User: How does an antibody grip a surface where arginines and a lysine crowd around exposed hydrophobic side chains? My target is a WGR domain-containing protein from Pseudomonadota.

Target: MVARARWETVQRWYEAELVRDLLGDWVLMRRWGSKTSRQHGELSHLVAGEAEGRQFIERINLVRLRRKPAYWRVY

Starting antibody Fv: VH: QVQLVQSGAEVKKPGASVKVSCKASGYTSDDDEINWVRQAPGQGLEWMGDISPGSGDTQYDKKFQGRVTMTRDTSISTAYMELSRLRSDDTAVYYCARDGGGDDGTEGLGVWGQGTTVTVSS VL: DIQMTQSPSFLSASVGDRVTITCRASQGIFFSLAWYQQKPEKAPKRLIYAANYLDSGVPSRFSGSGSGTEFTLTISSLQPEDFATYYCQQDLDLPYTFGQGTKLEIK

The predicted pose of the binder on its target:
């Protein structure tokens, strides 16, 4: 795990995590869910390197802040 | 498991308004935005805006700002899109759509209503 | 606004062919790209989300690839039910925008 970010609302959470896998590939993982139910999901993406992964995390930050209700960044 | 069912076809005169409904059946979440997308005959898809079911907050494409109003009634799991001052080039099929994953999953439009044809003619 | 440009606009192919459709974004959108299939008088159906994830129930002959500004939808062996119009869509920034569409017809 190289980088991690988390966003929340009162009822929801969203996480992004940049890792280097066992094959040496850079992977950006996204997970999300409800704080009040078992509903959740996840995705992963191969990224070209650490820089692209971190740029995508910062873009996700802007997307989360535009949500209604807006997420706030926890870390 | 979530389905979106829209109101029936409408025929309107220029200058009138139309209000299309989109009822969610099965499971719904307060945080799944309802998006509105239209398609003129023989044309592509055009995003108009969305409404948050939880807060009622809206976001509109600037092209429709001032003519579109999106609302919802949580007690009946129904979203509405009203387009005013209709012109002939507003003739289109109007779709509602949402994320197919329930909560805040993917950002795409995984569940679509069947569409509502609105014809604007004099 | 992020402009999405598909190519080709029209494609004629035979059952069994491998078909490739390209979508280009006017600026980087990372993996925020979906593909839709639309048949006449039907709502669009999502095939691919997040650039390369197949939606539930979508046949494995469909695949997506790409990131950043250039994306590809591939149908590995065309079937009769695949003749439709295909759209790409970015979902990174508002307004969400679609490509102009690619109409895939039987040769």

Expert: It has to cover nonpolar surface without leaving buried charges unpaired. All structures and binding outcomes here are computed predictions, not assay measurements. Numbering runs sequentially along each chain, not by an antibody scheme. Antibody residues are marked heavy-chain or light-chain; the others are the target's. Each step is compared with the baseline, the best design so far.

User: Heavy-chain S52R replaces a serine that touches Lys68 and hydrogen-bonds to its backbone. Improvement or regression?

Expert: A predicted regression. Arginine still touches Lys68 but loses the hydrogen bond, and the salt bridge from heavy-chain Glu33 to Arg67 disappears. A long side chain probably fits poorly here.

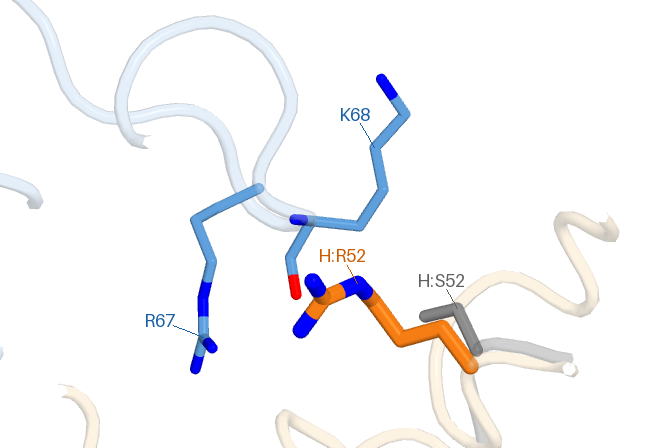
Heavy-chain S52R beside Arg67 and Lys68, with the old side chain gray, the new one orange and target residues blue. Dashes in these pictures mark polar contacts in a single prediction; the discussion ignores those that don't recur across predictions.

User: Light-chain F30S removes a ring lying against Gln55, Phe56 and Arg59. Is it worth synthesizing for tighter binding?

Expert: No, predicted binding is far worse. No reliable pose emerges, but serine is presumably too small and polar to cover this helix.

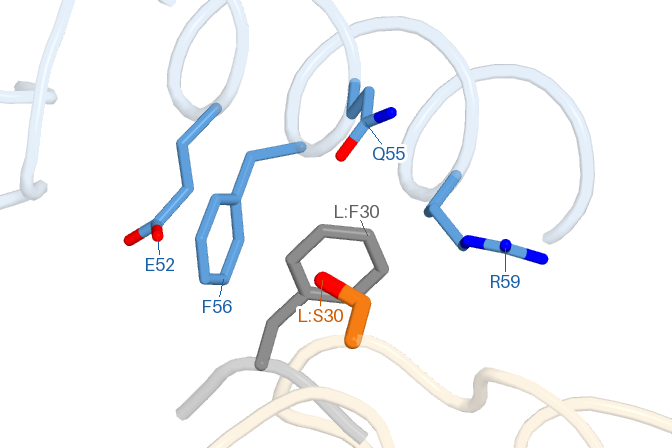
Light-chain F30S with Glu52, Gln55, Phe56 and Arg59.

User: Evaluate light-chain L92Y, where leucine rests on Arg59 and its backbone hydrogen-bonds to Arg66: better, worse or equivalent?

Expert: Worse, as modelled. Tyrosine reaches Phe56 and hydrogen-bonds to Arg59, but light-chain Phe30 loses Arg59 and light-chain Phe31 loses Val47. The larger ring may crowd its neighbours.

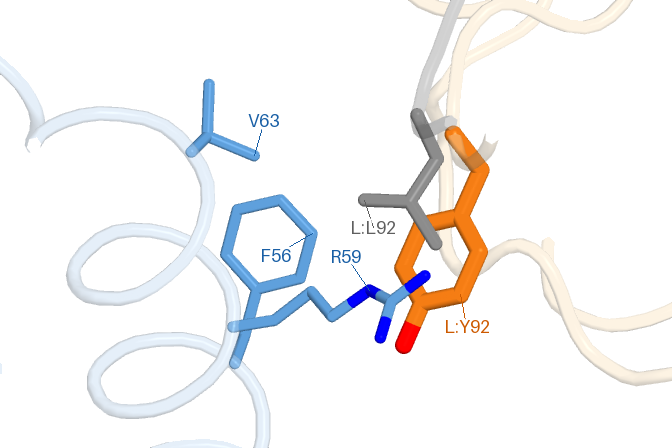
Light-chain L92Y with Phe56, Arg59 and Val63.

User: Light-chain D93Q replaces an aspartate salt-bridged to Arg59 and Arg66. Does binding improve or regress?

Expert: It is predicted to regress. Glutamine offers only a hydrogen bond to Arg59, suggesting that the negative charge matters.

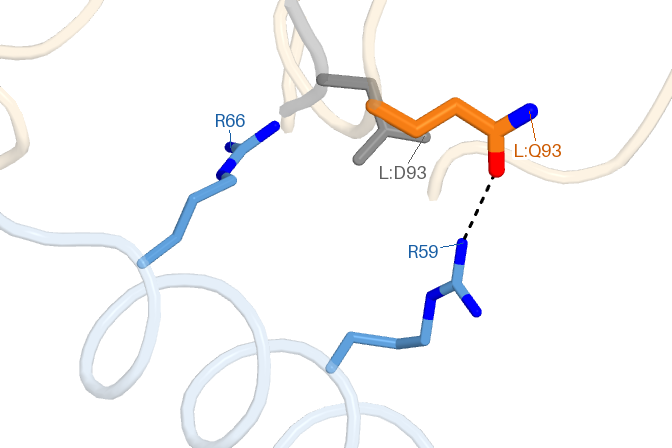
Light-chain D93Q with Arg59 and Arg66.

User: Light-chain L92R changes the leucine beside Arg59 and Arg66 again. Is it worth making?

Expert: No, it is expected to bind far worse. The pose is uncertain, though repulsion from those arginines is a plausible cause.

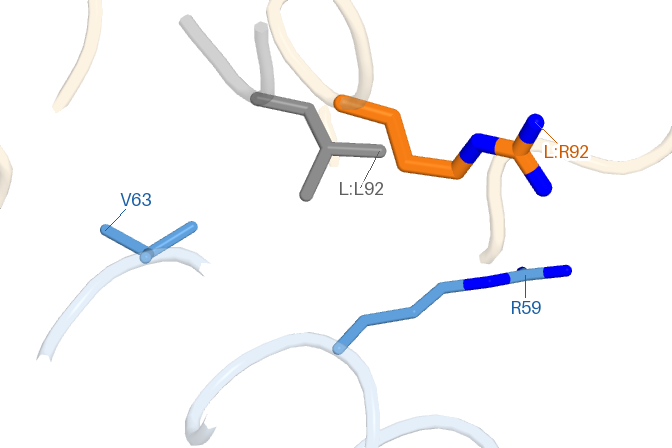
Light-chain L92R with Arg59 and Val63.

User: Heavy-chain G102I replaces a CDR-H3 glycine with no stable target contact. Better, worse or equivalent?

Expert: Far better in prediction, and it becomes the baseline. Isoleucine settles against Arg12 and Ser34, heavy-chain Asp32 replaces heavy-chain Asp103 in a salt bridge to Arg12, and heavy-chain Glu107 reaches Val63. The branched side chain probably fills unused space and may steady the loop.

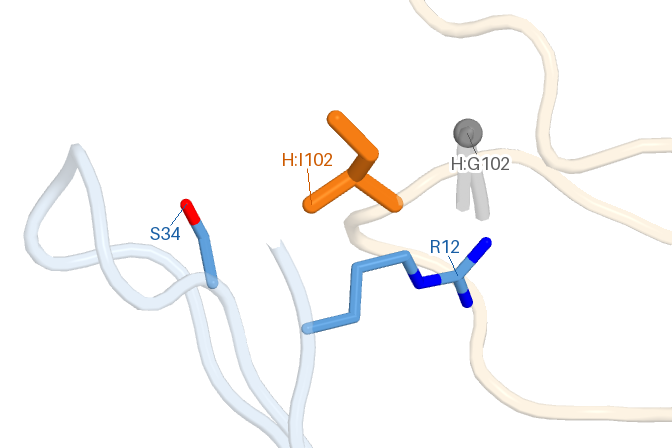
Heavy-chain G102I with Arg12 and Ser34.

User: Light-chain Y53R replaces a tyrosine that touches Leu43 and hydrogen-bonds to the Ser44 backbone. Improvement or regression?

Expert: A large predicted regression. Arginine keeps both contacts, so they do not explain it, although heavy-chain Asp32 loses its bridge to Arg12.

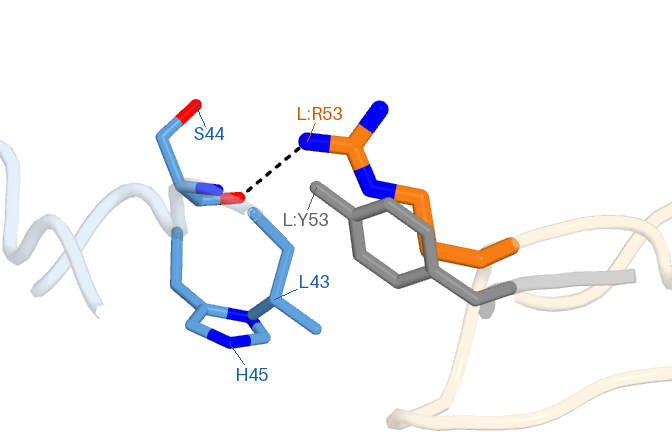
Light-chain Y53R with Leu43, Ser44 and His45.

User: Heavy-chain S55K changes a serine that just grazes Lys68. Does it merit synthesis?

Expert: No, computed binding is far worse. Lysine finds no lasting contact, and heavy-chain Asp31 loses Arg67 and Pro69. Charge repulsion could contribute, as could a change in loop shape.

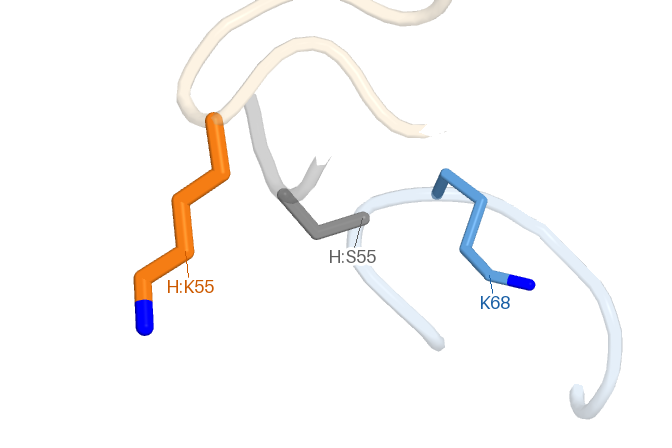
Heavy-chain S55K with Lys68.

User: How does heavy-chain S55G, at that same serine, compare with the baseline?

Expert: It is also predicted to be far worse. Glycine makes no stable contact, and heavy-chain Asp31 loses Arg12 and Arg67. Charge cannot explain both results, so serine may help maintain the loop's shape.

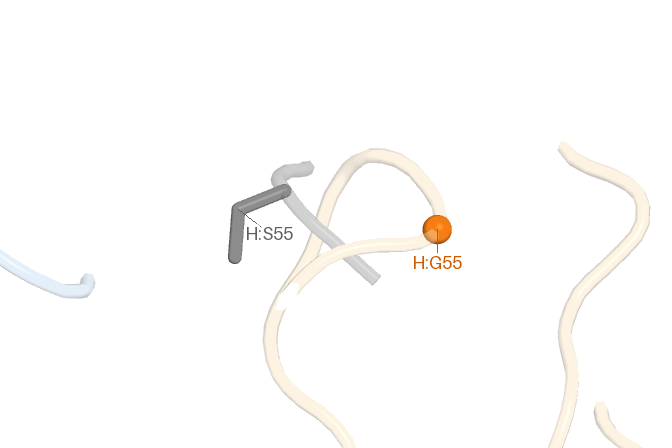
The site of heavy-chain S55G.

User: Heavy-chain I102D puts an acid where isoleucine meets Arg12 and Ser34. Does binding improve or regress?

Expert: It regresses sharply in the model. Aspartate makes only a backbone hydrogen bond to Arg12, while heavy-chain Asp31 and Asp32 lose their bridges to it. With acids already nearby, nonpolar packing seems more useful than another charge.

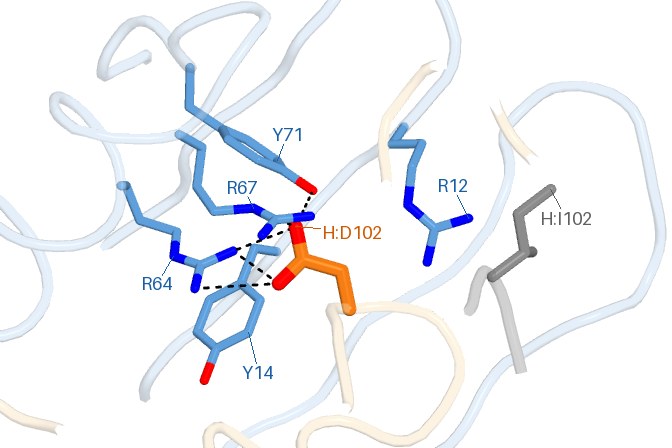
Heavy-chain I102D with Arg12, Tyr14, Arg64, Arg67 and Tyr71.

User: Light-chain F31K replaces a ring nestled against His45, Val47 and Phe56. Is it worth synthesizing?

Expert: No, expected binding is far worse. The model settles on no dependable pose; a charged amine probably suits this largely nonpolar patch poorly.

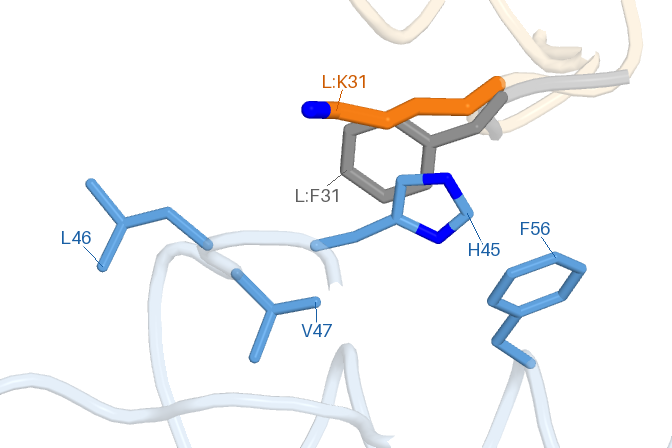
Light-chain F31K laid onto the baseline pose, with His45, Leu46, Val47 and Phe56.

User: Evaluate light-chain L94V, which shortens a leucine touching Arg66.

Expert: A far worse binder, by prediction. Valine loses that contact and the pose shifts. Heavy-chain Asp104 gains bridges to Arg64 and Arg67, but heavy-chain Asp31 and Asp32 lose contacts with Arg12. Leucine's reach may help orient the antibody.

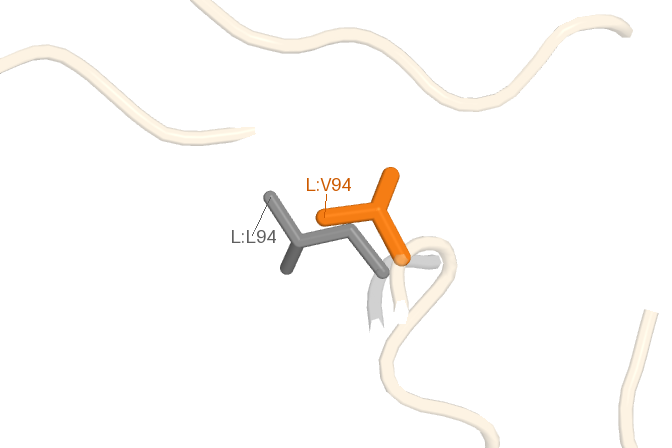
The site of light-chain L94V.

User: Heavy-chain G101L replaces a glycine that only brushes Arg12. Is this step an improvement or a regression?

Expert: A predicted regression. Leucine gains no steady partner, and heavy-chain Ile102 loses its packing against Arg12 and Ser34. Bulk here probably distorts the loop.

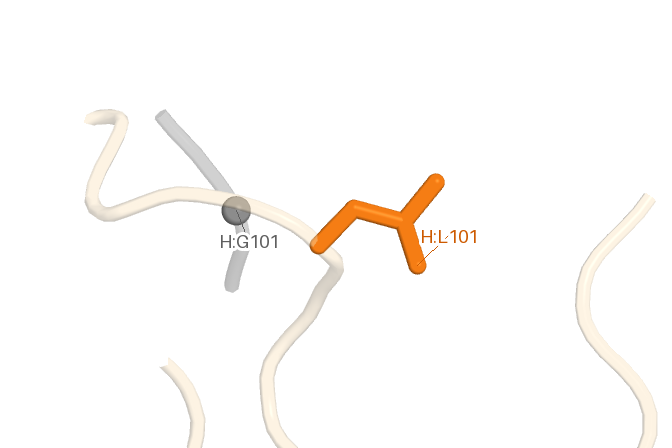
The site of heavy-chain G101L.

User: Light-chain D55Q neutralizes an aspartate with no stable target contact. Is it worth making?

Expert: Yes, likely: predicted binding is better, and the mutation joins the baseline. Glutamine has no stable contact either, and light-chain Tyr49 loses Leu43, so the contacts leave this gain unexplained.

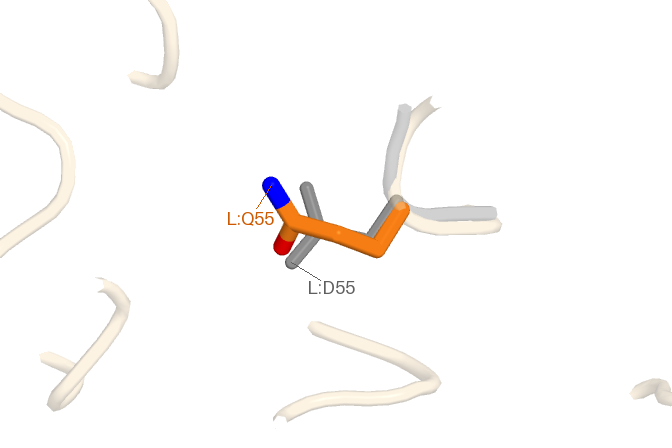
The site of light-chain D55Q.

User: Light-chain Y53Q changes the tyrosine on Leu43 and the Ser44 backbone. Better, worse or equivalent?

Expert: Worse, as computed. Glutamine keeps Leu43 but drops the hydrogen bond. Since arginine keeps that bond and still fares badly, the aromatic ring itself may matter.

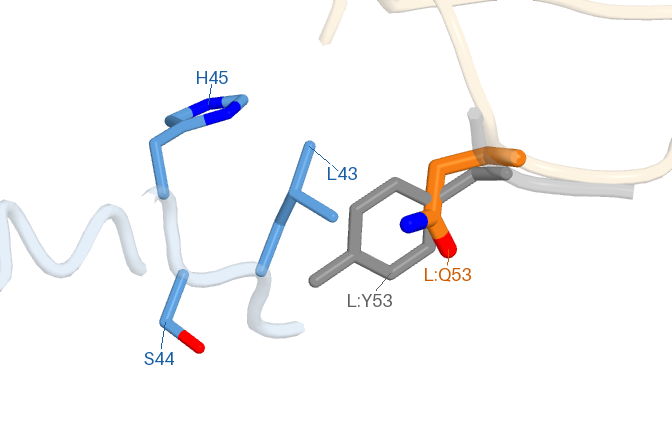
Light-chain Y53Q with Leu43, Ser44 and His45.

User: Light-chain F30Q replaces the ring now covering Glu52, Gln55, Phe56 and Arg59. Improvement or regression?

Expert: A large predicted regression. Glutamine retains only Phe56 and Arg59, and light-chain Phe31 loses Val47. Like serine, it apparently cannot replace a broad hydrophobic face.

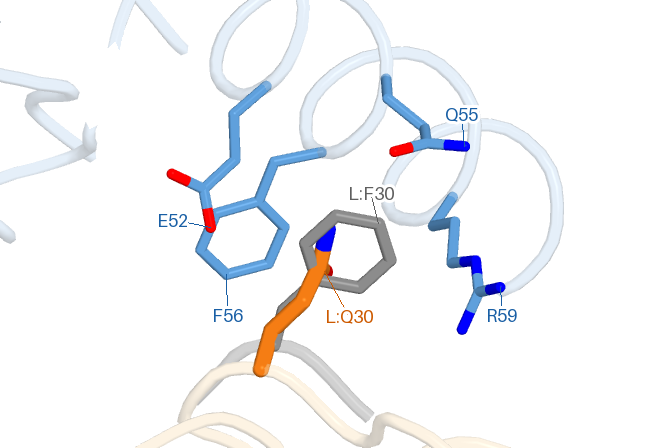
Light-chain F30Q with Glu52, Gln55, Phe56 and Arg59.

User: Heavy-chain S52E changes the serine hydrogen-bonded to the Lys68 backbone. Is it worth synthesizing?

Expert: No, modelled binding is far worse. Glutamate touches Pro69 instead, the pose shifts, and heavy-chain Asp31 loses Arg67 and Pro69. Long side chains of either charge fare badly here, which points to serine's size and hydrogen bond.

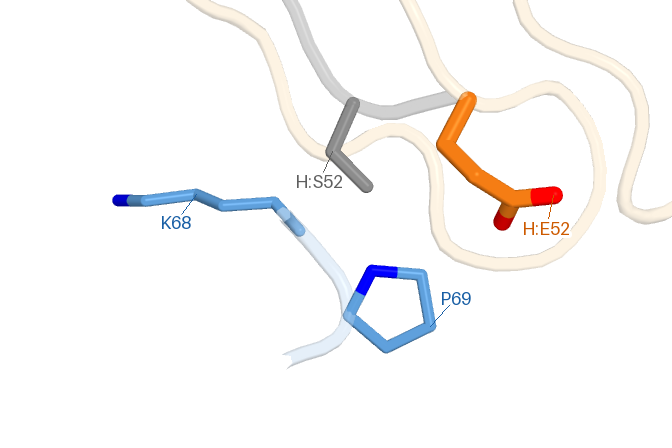
Heavy-chain S52E with Lys68 and Pro69.

User: Which design comes out best overall?

Expert: The one carrying heavy-chain G102I/light-chain D55Q. It is predicted to bind far better than the start, with a confidently modelled interface.

Final design: VH: QVQLVQSGAEVKKPGASVKVSCKASGYTSDDDEINWVRQAPGQGLEWMGDISPGSGDTQYDKKFQGRVTMTRDTSISTAYMELSRLRSDDTAVYYCARDGGIDDGTEGLGVWGQGTTVTVSS VL: DIQMTQSPSFLSASVGDRVTITCRASQGIFFSLAWYQQKPEKAPKRLIYAANYLQSGVPSRFSGSGSGTEFTLTISSLQPEDFATYYCQQDLDLPYTFGQGTKLEIK

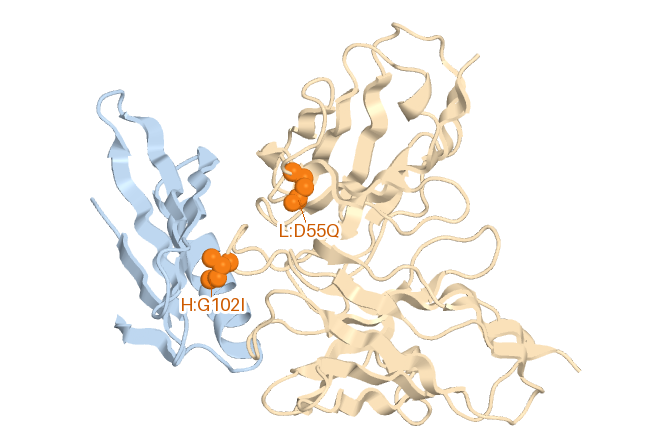
The whole final complex, with the target pale blue, the antibody pale orange and side chains that differ from the start as orange spheres.

User: What does this target want from a binder?

Expert: The predictions favor hydrophobic packing alongside well-placed acids. Aromatic rings suit light-chain positions 30 and 31 around Phe56, and light-chain position 53 on Leu43. Leucines suit light-chain positions 92 and 94, against Arg59 and Arg66, while heavy-chain position 102 favors isoleucine against Arg12 and Ser34. Arginine thus offers surface to pack against as well as charge to pair with.

In the final model, heavy-chain Asp31 and Asp32 pair with Arg12, heavy-chain Glu33 and Asp99 with Arg67, heavy-chain Glu107 with Arg64 and Arg67, and light-chain Asp93 with Arg59. Only the last of these is probed by a mutation. Light-chain position 55, which makes no stable contact, favors glutamine over aspartate.

The predictions also favor keeping heavy-chain Ser52, Ser55 and Gly101. They argue against adding positive charge at this interface, trading its rings for polar side chains, or placing an acid where a snug serine or a hydrophobic contact already serves.